Researcher: The target is a MaoC family dehydratase from Pseudomonadota, possibly just one domain: MDADTVLEPRSLFFEDLAIGMSESLQRTVTDAAVRAFAEVSGDRNPIHLDADYAAGTLFKSRIAHGVFTASLISAVLGMRLPGPGVIYFSQTLNFRGPVRIGDVVHVRLEIAELMPEKCRARIACTCTVAGEVVLDGDAWVKVPSRLPKPDAPKPDAPKPGAPKA

The starting design is an 89-residue minibinder: GGLTPAELLEMNYKNVGGDAKIARVNLYIYLSANEKVLREYFSEMSIEDLKEAIEDIKEIIKKYPKAKTIKKVLKIAEEVLKEKEKKQQ

Predicted starting complex, target first:
């Protein structure tokens, strides 16, 4: 029985990123968290807060806000991959299924594209509950650079560096 | 200054859990920030090594088909290979 993930902040620079890197988080959806999100966001739709109302809907019980689940992506981006220093500038979201009180959400972020000219990365985001995808999308971020971009070498001074096995 | 290609490769290798193939492809992506740098890097490879690099790049494209930067890297590698094969004596 695993506890919810405690995220310790870790900052990465653009040069630390590679396609295929991933980071994950596990979070239990609590009544308290959903109520807190309703207060902060102003989204007090009874589908999220009122058990009797929700029982009469297609969902049959209270569900978390889709964007509450999406906020967990922000936690991973902001805390770990790439962590503090990130500029998070766009996000697509596809809501695939409901998230209910008591569900454990598994969030996985994977670097899927790097644009070194602009120090930008596309991060594939997936949230699952009990092995089923409930949310997916892409995040675009700008990441601080530790280093200057490589300069073009002059023709008479090539940089060696053949890859090794 | 910046990191050398060897230093970047070592960082990439650690960051991708010891997968040498994806580490090498990530190096090419990093170098592609300046196309001349990437072309020169590929130009210093043997034809055999460059053909192997192209196959690695193609394999990673299959895994990340939406990544335009990897496709740009492939295009550059293939152009350099064609040029090197023309010069082969």
């Amino acid at each position: 029985m695993d506890a919810d993930t405690v995220l310790e902040p870790r900052s990465l620079f653009f040069e630390d990123l590679a396609i295929g890197m991933s980071e994950s988080l596990q979070r239990t959806v609590t009544d308290a968290a959903v109520r807190a999100f309703a207060e902060v966001s102003g989204d007090r739709n009874p589908i999220h807060l009122d058990a009797d109302y929700a029982a009469g809907t297609l969902f049959k019980s209270r569900i978390a806000h889709g964007v509450f689940t999406a906020s967990l992506i922000s936690a991973v981006l902001g805390m770990r991959l790439p962590g503090p220093g990130v500029i998070y500038f766009s996000q697509t979201l596809n809501f695939r299924g409901p998230v209910r009180i008591g569900d454990v959400v598994h969030v996985r972020l994977e670097i899927a594209e790097l644009m070194p000219e602009k120090c930008r990365a596309r991060i594939a985001c997936t949230c699952t509950v009990a092995g089923e995808v409930v949310l997916d999308g892409d995040a675009w971020v700008k990441v601080p650079s530790r280093l200057p971009k490589p300069d073009a070498p002059k023709p008479d001074a090539p940089k060696p560096g053949a890859p090794k096995a | 200054g910046g990191l050398t290609p060897a230093e970047l490769l070592e960082m990439n290798y650690k960051n991708v859990g010891g997968d040498a193939k994806i580490a090498r492809v990530n190096l090419y992506i990093y170098l592609s920030a300046n196309e001349k740098v990437l072309r020169e890097y590929f130009s210093e490879m043997s034809i055999e090594d460059l053909k192997e690099a192209i196959e690695d790049i193609k394999e990673i494209i299959k895994k990340y088909p939406k990544a335009k930067t990897i496709k740009k890297v492939l295009k550059i590698a293939e152009e350099v290979l064609k040029e090197k094969e023309k010069k082969q004596q």

How does it sit?

Modeller: The binder's first two helices lie against the target's Glu15 to Met21. Its third helix meets the proline-rich tail, while residues 64 to 72 reach the target's strands and the loop around Pro116. All structures and binding outcomes here are computed, not measured. Each design is compared with the reference, the best so far.

Researcher: How would you describe the impact of methionine in place of Asn26, in helix 2, with asparagine in place of Ala67, in a loop?

Modeller: Strongly negative, the predictions suggest. Asn26 rests on the target's Ala18 and Ile19 and hydrogen-bonds to the Ile19 backbone, while Ala67 touches target Glu113. The variant has no reliable placement. Methionine's side chain cannot replace that bond, but either change could be responsible. The starting design remains the reference.

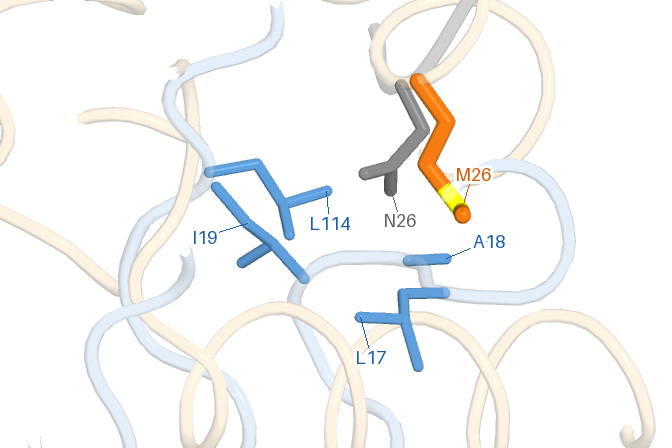
Methionine in place of Asn26, overlaid on the starting pose near target Ala18 and Ile19, with the old side chain gray, the new orange and the target blue. Dashes in these pictures mark polar contacts in a single prediction; some don't hold up in repeat predictions, and the text doesn't count them.

Researcher: Would serine in place of Ala6, in helix 1, with leucine in place of Ile22, in helix 2, make a stronger or weaker candidate?

Modeller: Stronger, as modelled. Ala6 has no stable contact, whereas Ser6 hydrogen-bonds to target Asp156 through both backbone and side chain. Leu22 sits against target Ile19, as isoleucine does. A hydroxyl suits aspartate, but the pose also shifts and binder Ala33 leaves target Glu117, so neither change can take the credit alone. Both enter the reference.

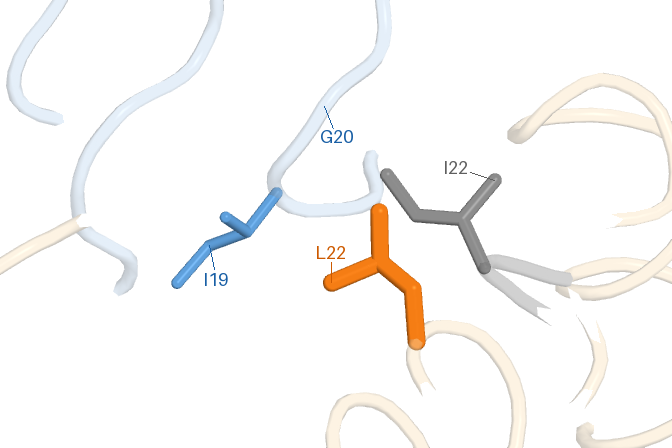
Leucine in place of Ile22, beside target Ile19 and Gly20.

Researcher: Does histidine in place of Asn12, in helix 1, strengthen the binder's hold?

Modeller: Yes, it is predicted to. Asn12 only grazes the target's Leu17 and Ala18. His12 lies against Ala18 and hydrogen-bonds to the backbone of Glu15 and Leu17, probably because its ring carries polar atoms farther out. Binder Leu3 and Tyr30 also pick up target Leu147 and Pro150, respectively. This becomes the reference.

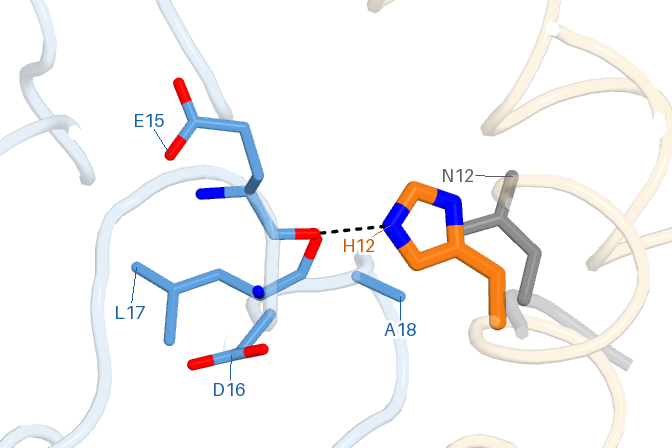
Histidine in place of Asn12, beside target Glu15 to Ala18.

Researcher: Is leucine in place of Tyr30, in helix 2, harmful or helpful?

Modeller: Harmful, by the prediction. Tyrosine contacts the target's Glu15 and Pro150; leucine keeps Glu15 but trades Pro150 for Phe14. Binder Leu3 and Leu22 also lose their packing. A shorter side chain without the ring or hydroxyl seems to fit this site less well, so Tyr30 stays.

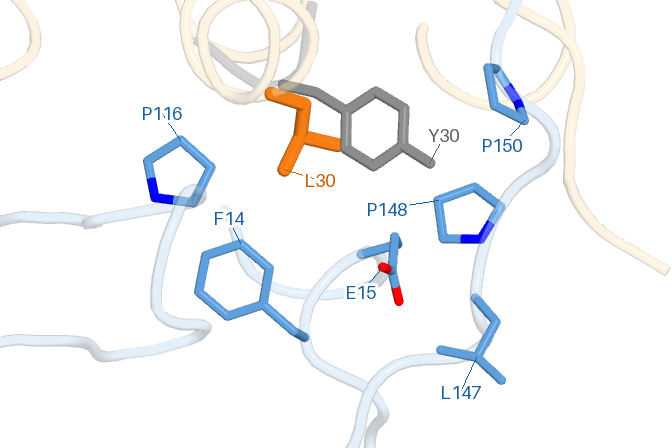
Leucine in place of Tyr30, among target Phe14, Glu15 and Pro150.

Researcher: Would the binder bind better or worse with valine in place of Ala20, in helix 2?

Modeller: Neither; predicted binding is similar. Alanine brushes the target's Ala162 and Pro163, and valine finds no lasting partner, though binder Thr69 gains packing on target Leu114. The extra hydrophobic bulk apparently has nothing to fill. The reference stands.

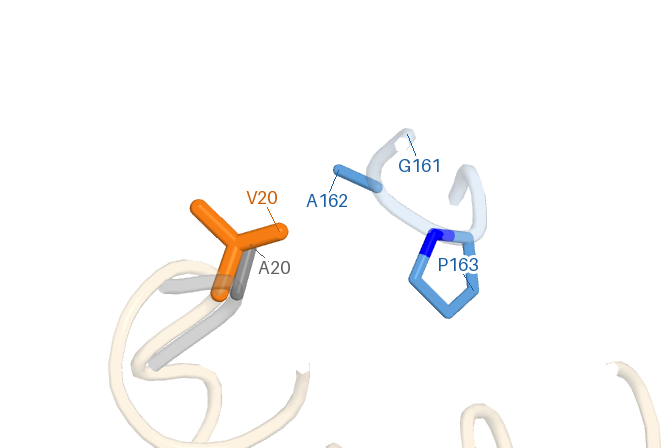
Valine in place of Ala20, near target Ala162 and Pro163.

Researcher: What's the binding verdict on methionine in place of Leu3, in the opening loop?

Modeller: Indifferent: no real difference is expected. Leucine rests on target Leu147, which methionine hardly reaches, suggesting that this contact is worth little. Leu3 stays.

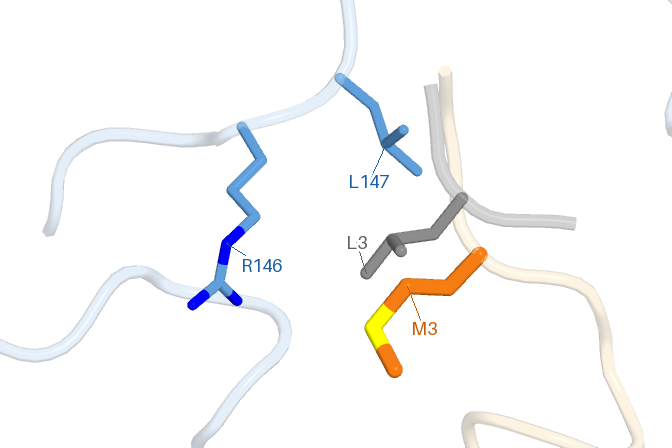
Methionine in place of Leu3, near target Arg146 and Leu147.

Researcher: What impact does threonine in place of Tyr41, in helix 3, have?

Modeller: Negligible, most likely, going by the prediction. The tyrosine ring lies on target Pro155, while the smaller threonine has no consistent contact. Binder Tyr30 swaps target Pro150 for Phe14, and binder Leu22 and Val37 lose some packing. The contacts don't explain why this costs so little. The change is not kept.

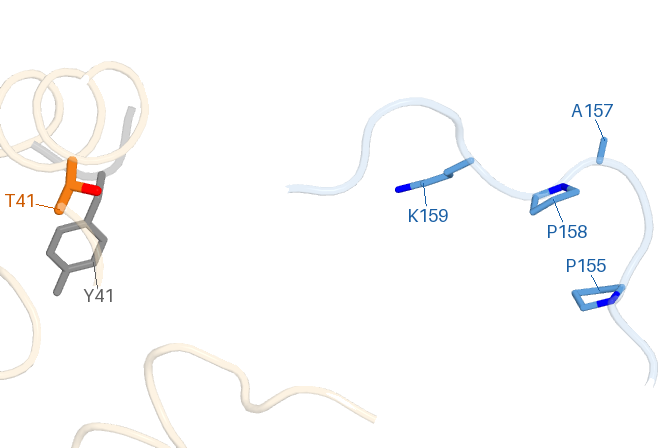
Threonine in place of Tyr41, near target Pro155.

Researcher: Is the candidate stronger or weaker with valine in place of both Arg24, in helix 2, and Tyr64, in a loop?

Modeller: Weaker, the model suggests. Arg24 touches the target's Gly161 and Ala162, and Val24 keeps only Ala162. Val64 retains tyrosine's contacts with target Ile19 and Ala112 but lacks its hydrogen bond to Glu110. Binder Ile29 and Ile70 also come off target Ile19, and Val37 off target Ala152. The cost cannot be assigned to either change, and both are dropped.

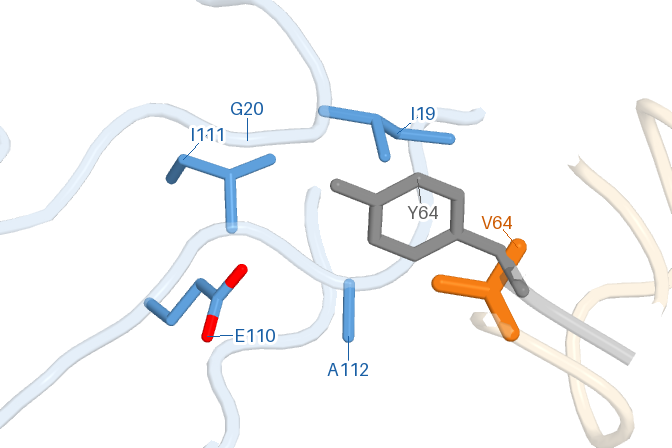
Valine in place of Tyr64, beside target Ile19, Glu110 and Ala112.

Researcher: Does serine in place of Pro5, at the start of helix 1, strengthen the hold?

Modeller: Yes, computed binding is stronger. Proline only skims the target's Asp156 and Ala157. Ser5 makes a backbone-to-backbone hydrogen bond with target Lys154 and bonds to Asp156's backbone and side chain. Binder Leu3 also pairs with the Lys154 backbone, and Leu8 and His12 gain packing, though Tyr30 leaves target Pro150. Proline has no backbone NH, so replacing it plausibly lets this segment pair with the tail. Ser5 joins the reference.

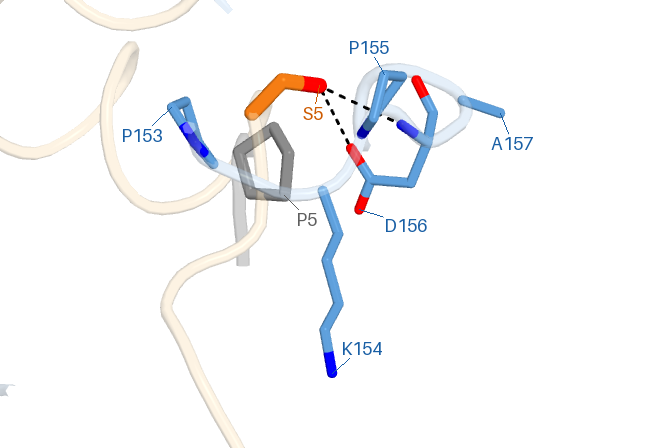
Serine in place of Pro5, beside target Lys154 and Asp156.

Researcher: Is serine in place of Tyr30 harmful or helpful?

Modeller: Very harmful, as predicted here. In this reference, Tyr30 hydrogen-bonds to the backbone of target Phe14 and Leu17 and nestles against Phe14, Glu15, Leu114 and Pro153. Serine keeps only Pro153, and binder His12 loses its bonds too. Considering leucine as well, the site seems to need bulk and a hydroxyl with reach. Tyr30 stays.

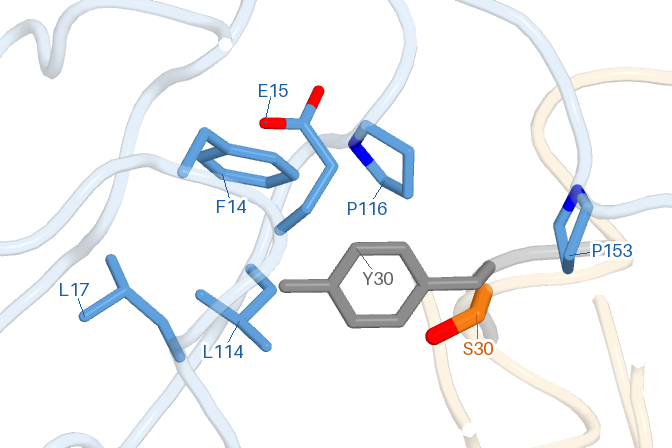
Serine in place of Tyr30, among target Phe14, Glu15, Leu17, Leu114 and Pro153.

Researcher: Would binding be better or worse with glycine in place of His12?

Modeller: Far worse, in the model. Histidine's bonds to target Glu15 and Leu17 vanish, along with its packing on Leu17 and Ala18. Binder Tyr30 loses its bonds to the target's backbone, and Met11 leaves target Asp16. His12 and Tyr30 appear to support each other, and glycine may also loosen the helix. His12 stays.

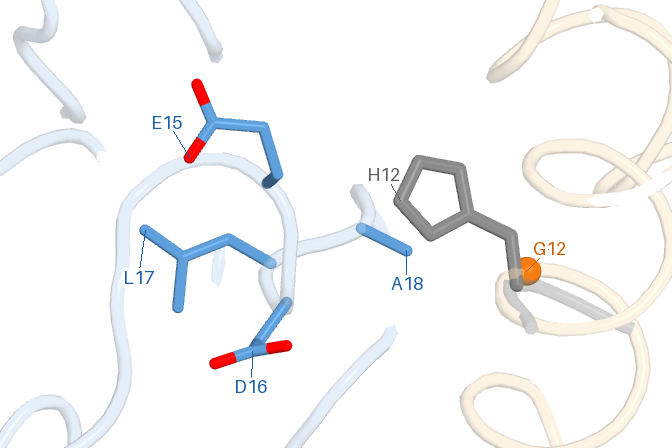
Glycine in place of His12, beside target Glu15 to Ala18.

Researcher: What's the verdict on glutamine in place of Asn34, in the loop after helix 2?

Modeller: Indifferent, with predicted binding about level. Asparagine scarcely meets target Ala152; the longer glutamine rests on it and hydrogen-bonds to target Asp151. That bond may merely replace one to water. The reference is unchanged.

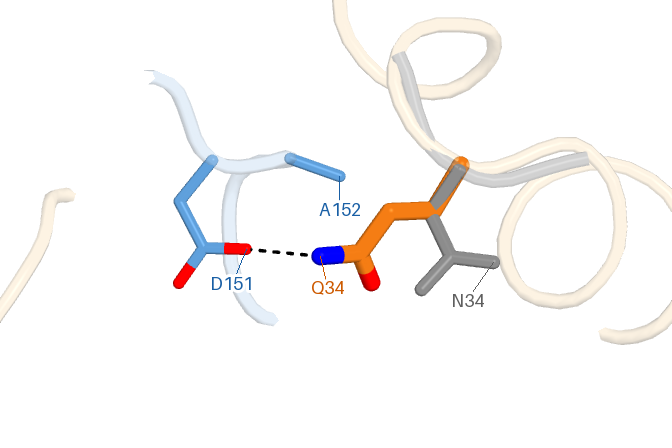
Glutamine in place of Asn34, beside target Asp151 and Ala152.

Researcher: How would you describe the impact of tyrosine in place of Leu3 with asparagine in place of Tyr64?

Modeller: Negligible, as computed. Tyr3 keeps leucine's current contact with target Glu15 and its backbone bond to Lys154, adding a hydrogen bond to target Arg146. Asn64 loses the bond to target Glu110 and only brushes Ile19 and Ala112. A gain could be masking a loss, or both could be minor. Neither change is kept.

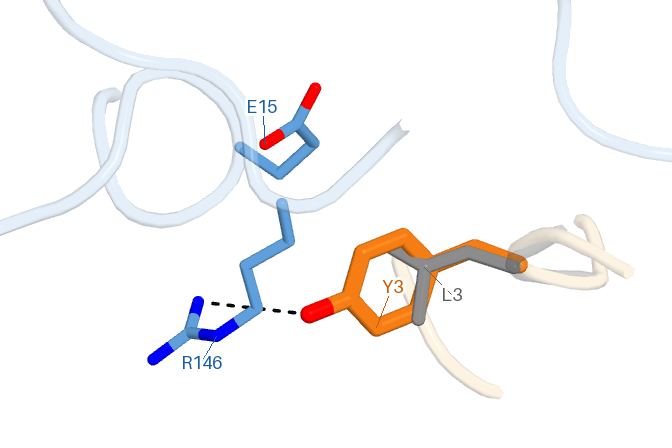
Tyrosine in place of Leu3, beside target Glu15 and Arg146.

Researcher: Would alanine in place of Ser5 give a stronger or weaker candidate?

Modeller: Neither; it is predicted to be equivalent. Alanine gives up the bonds to target Asp156 but preserves the backbone bond to Lys154. Serine's advantage over proline therefore probably comes from the backbone rather than the hydroxyl. The reference keeps Ser5.

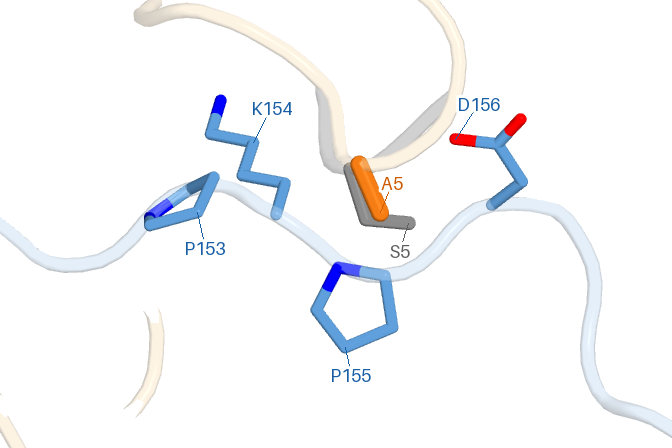
Alanine in place of Ser5, beside target Lys154 and Asp156.

Researcher: Does tyrosine in place of Leu3, alone, strengthen the hold?

Modeller: No, expected binding stays roughly where it is. Tyrosine again keeps the contacts with target Glu15 and Lys154 and reaches Arg146. That extra bond seems to add little, which implies that asparagine at 64 costs little too. Leu3 stays.

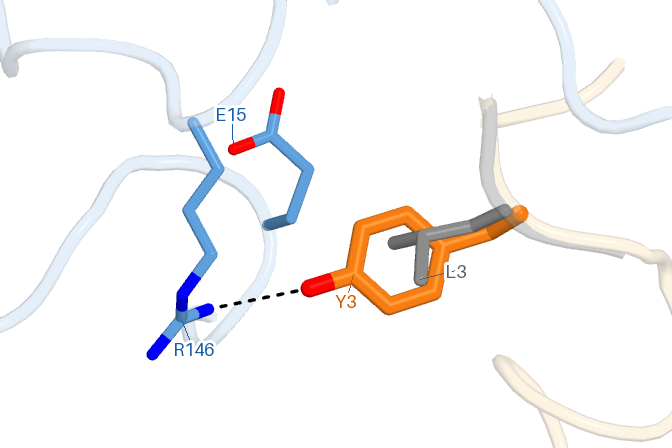
Tyrosine in place of Leu3 as a single change, beside target Glu15 and Arg146.

Researcher: Which design is best overall?

Modeller: The one carrying Ser5, Ser6, His12 and Leu22. It is predicted to bind far better than the start, with a confidently modelled interface: GGLTSSELLEMHYKNVGGDAKLARVNLYIYLSANEKVLREYFSEMSIEDLKEAIEDIKEIIKKYPKAKTIKKVLKIAEEVLKEKEKKQQ

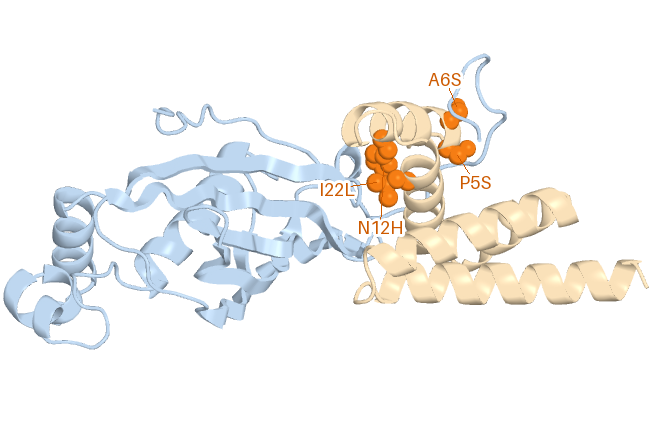
The final complex, with the target pale blue, the binder pale orange and side chains that differ from the start as orange spheres.

Researcher: What does this target want from a binder?

Modeller: The predictions favor side chains that reach the target's backbone from Phe14 to Leu17 while packing against it: histidine at binder position 12 and tyrosine at 30. They also favor a residue with a backbone NH at 5, serine or alanine, to pair with target Lys154. Ser6 by target Asp156 and Leu22 on target Ile19 are supported only as a pair.

Binder positions 3, 20, 34 and 41 tolerate the alternatives tried, and 64 appears to accept asparagine. Extra bonds to target Arg146 or Asp151 bring no clear predicted gain. The predictions argue against proline at 5, smaller side chains at 12 or 30, and the combinations Met26 with Asn67 and Val24 with Val64.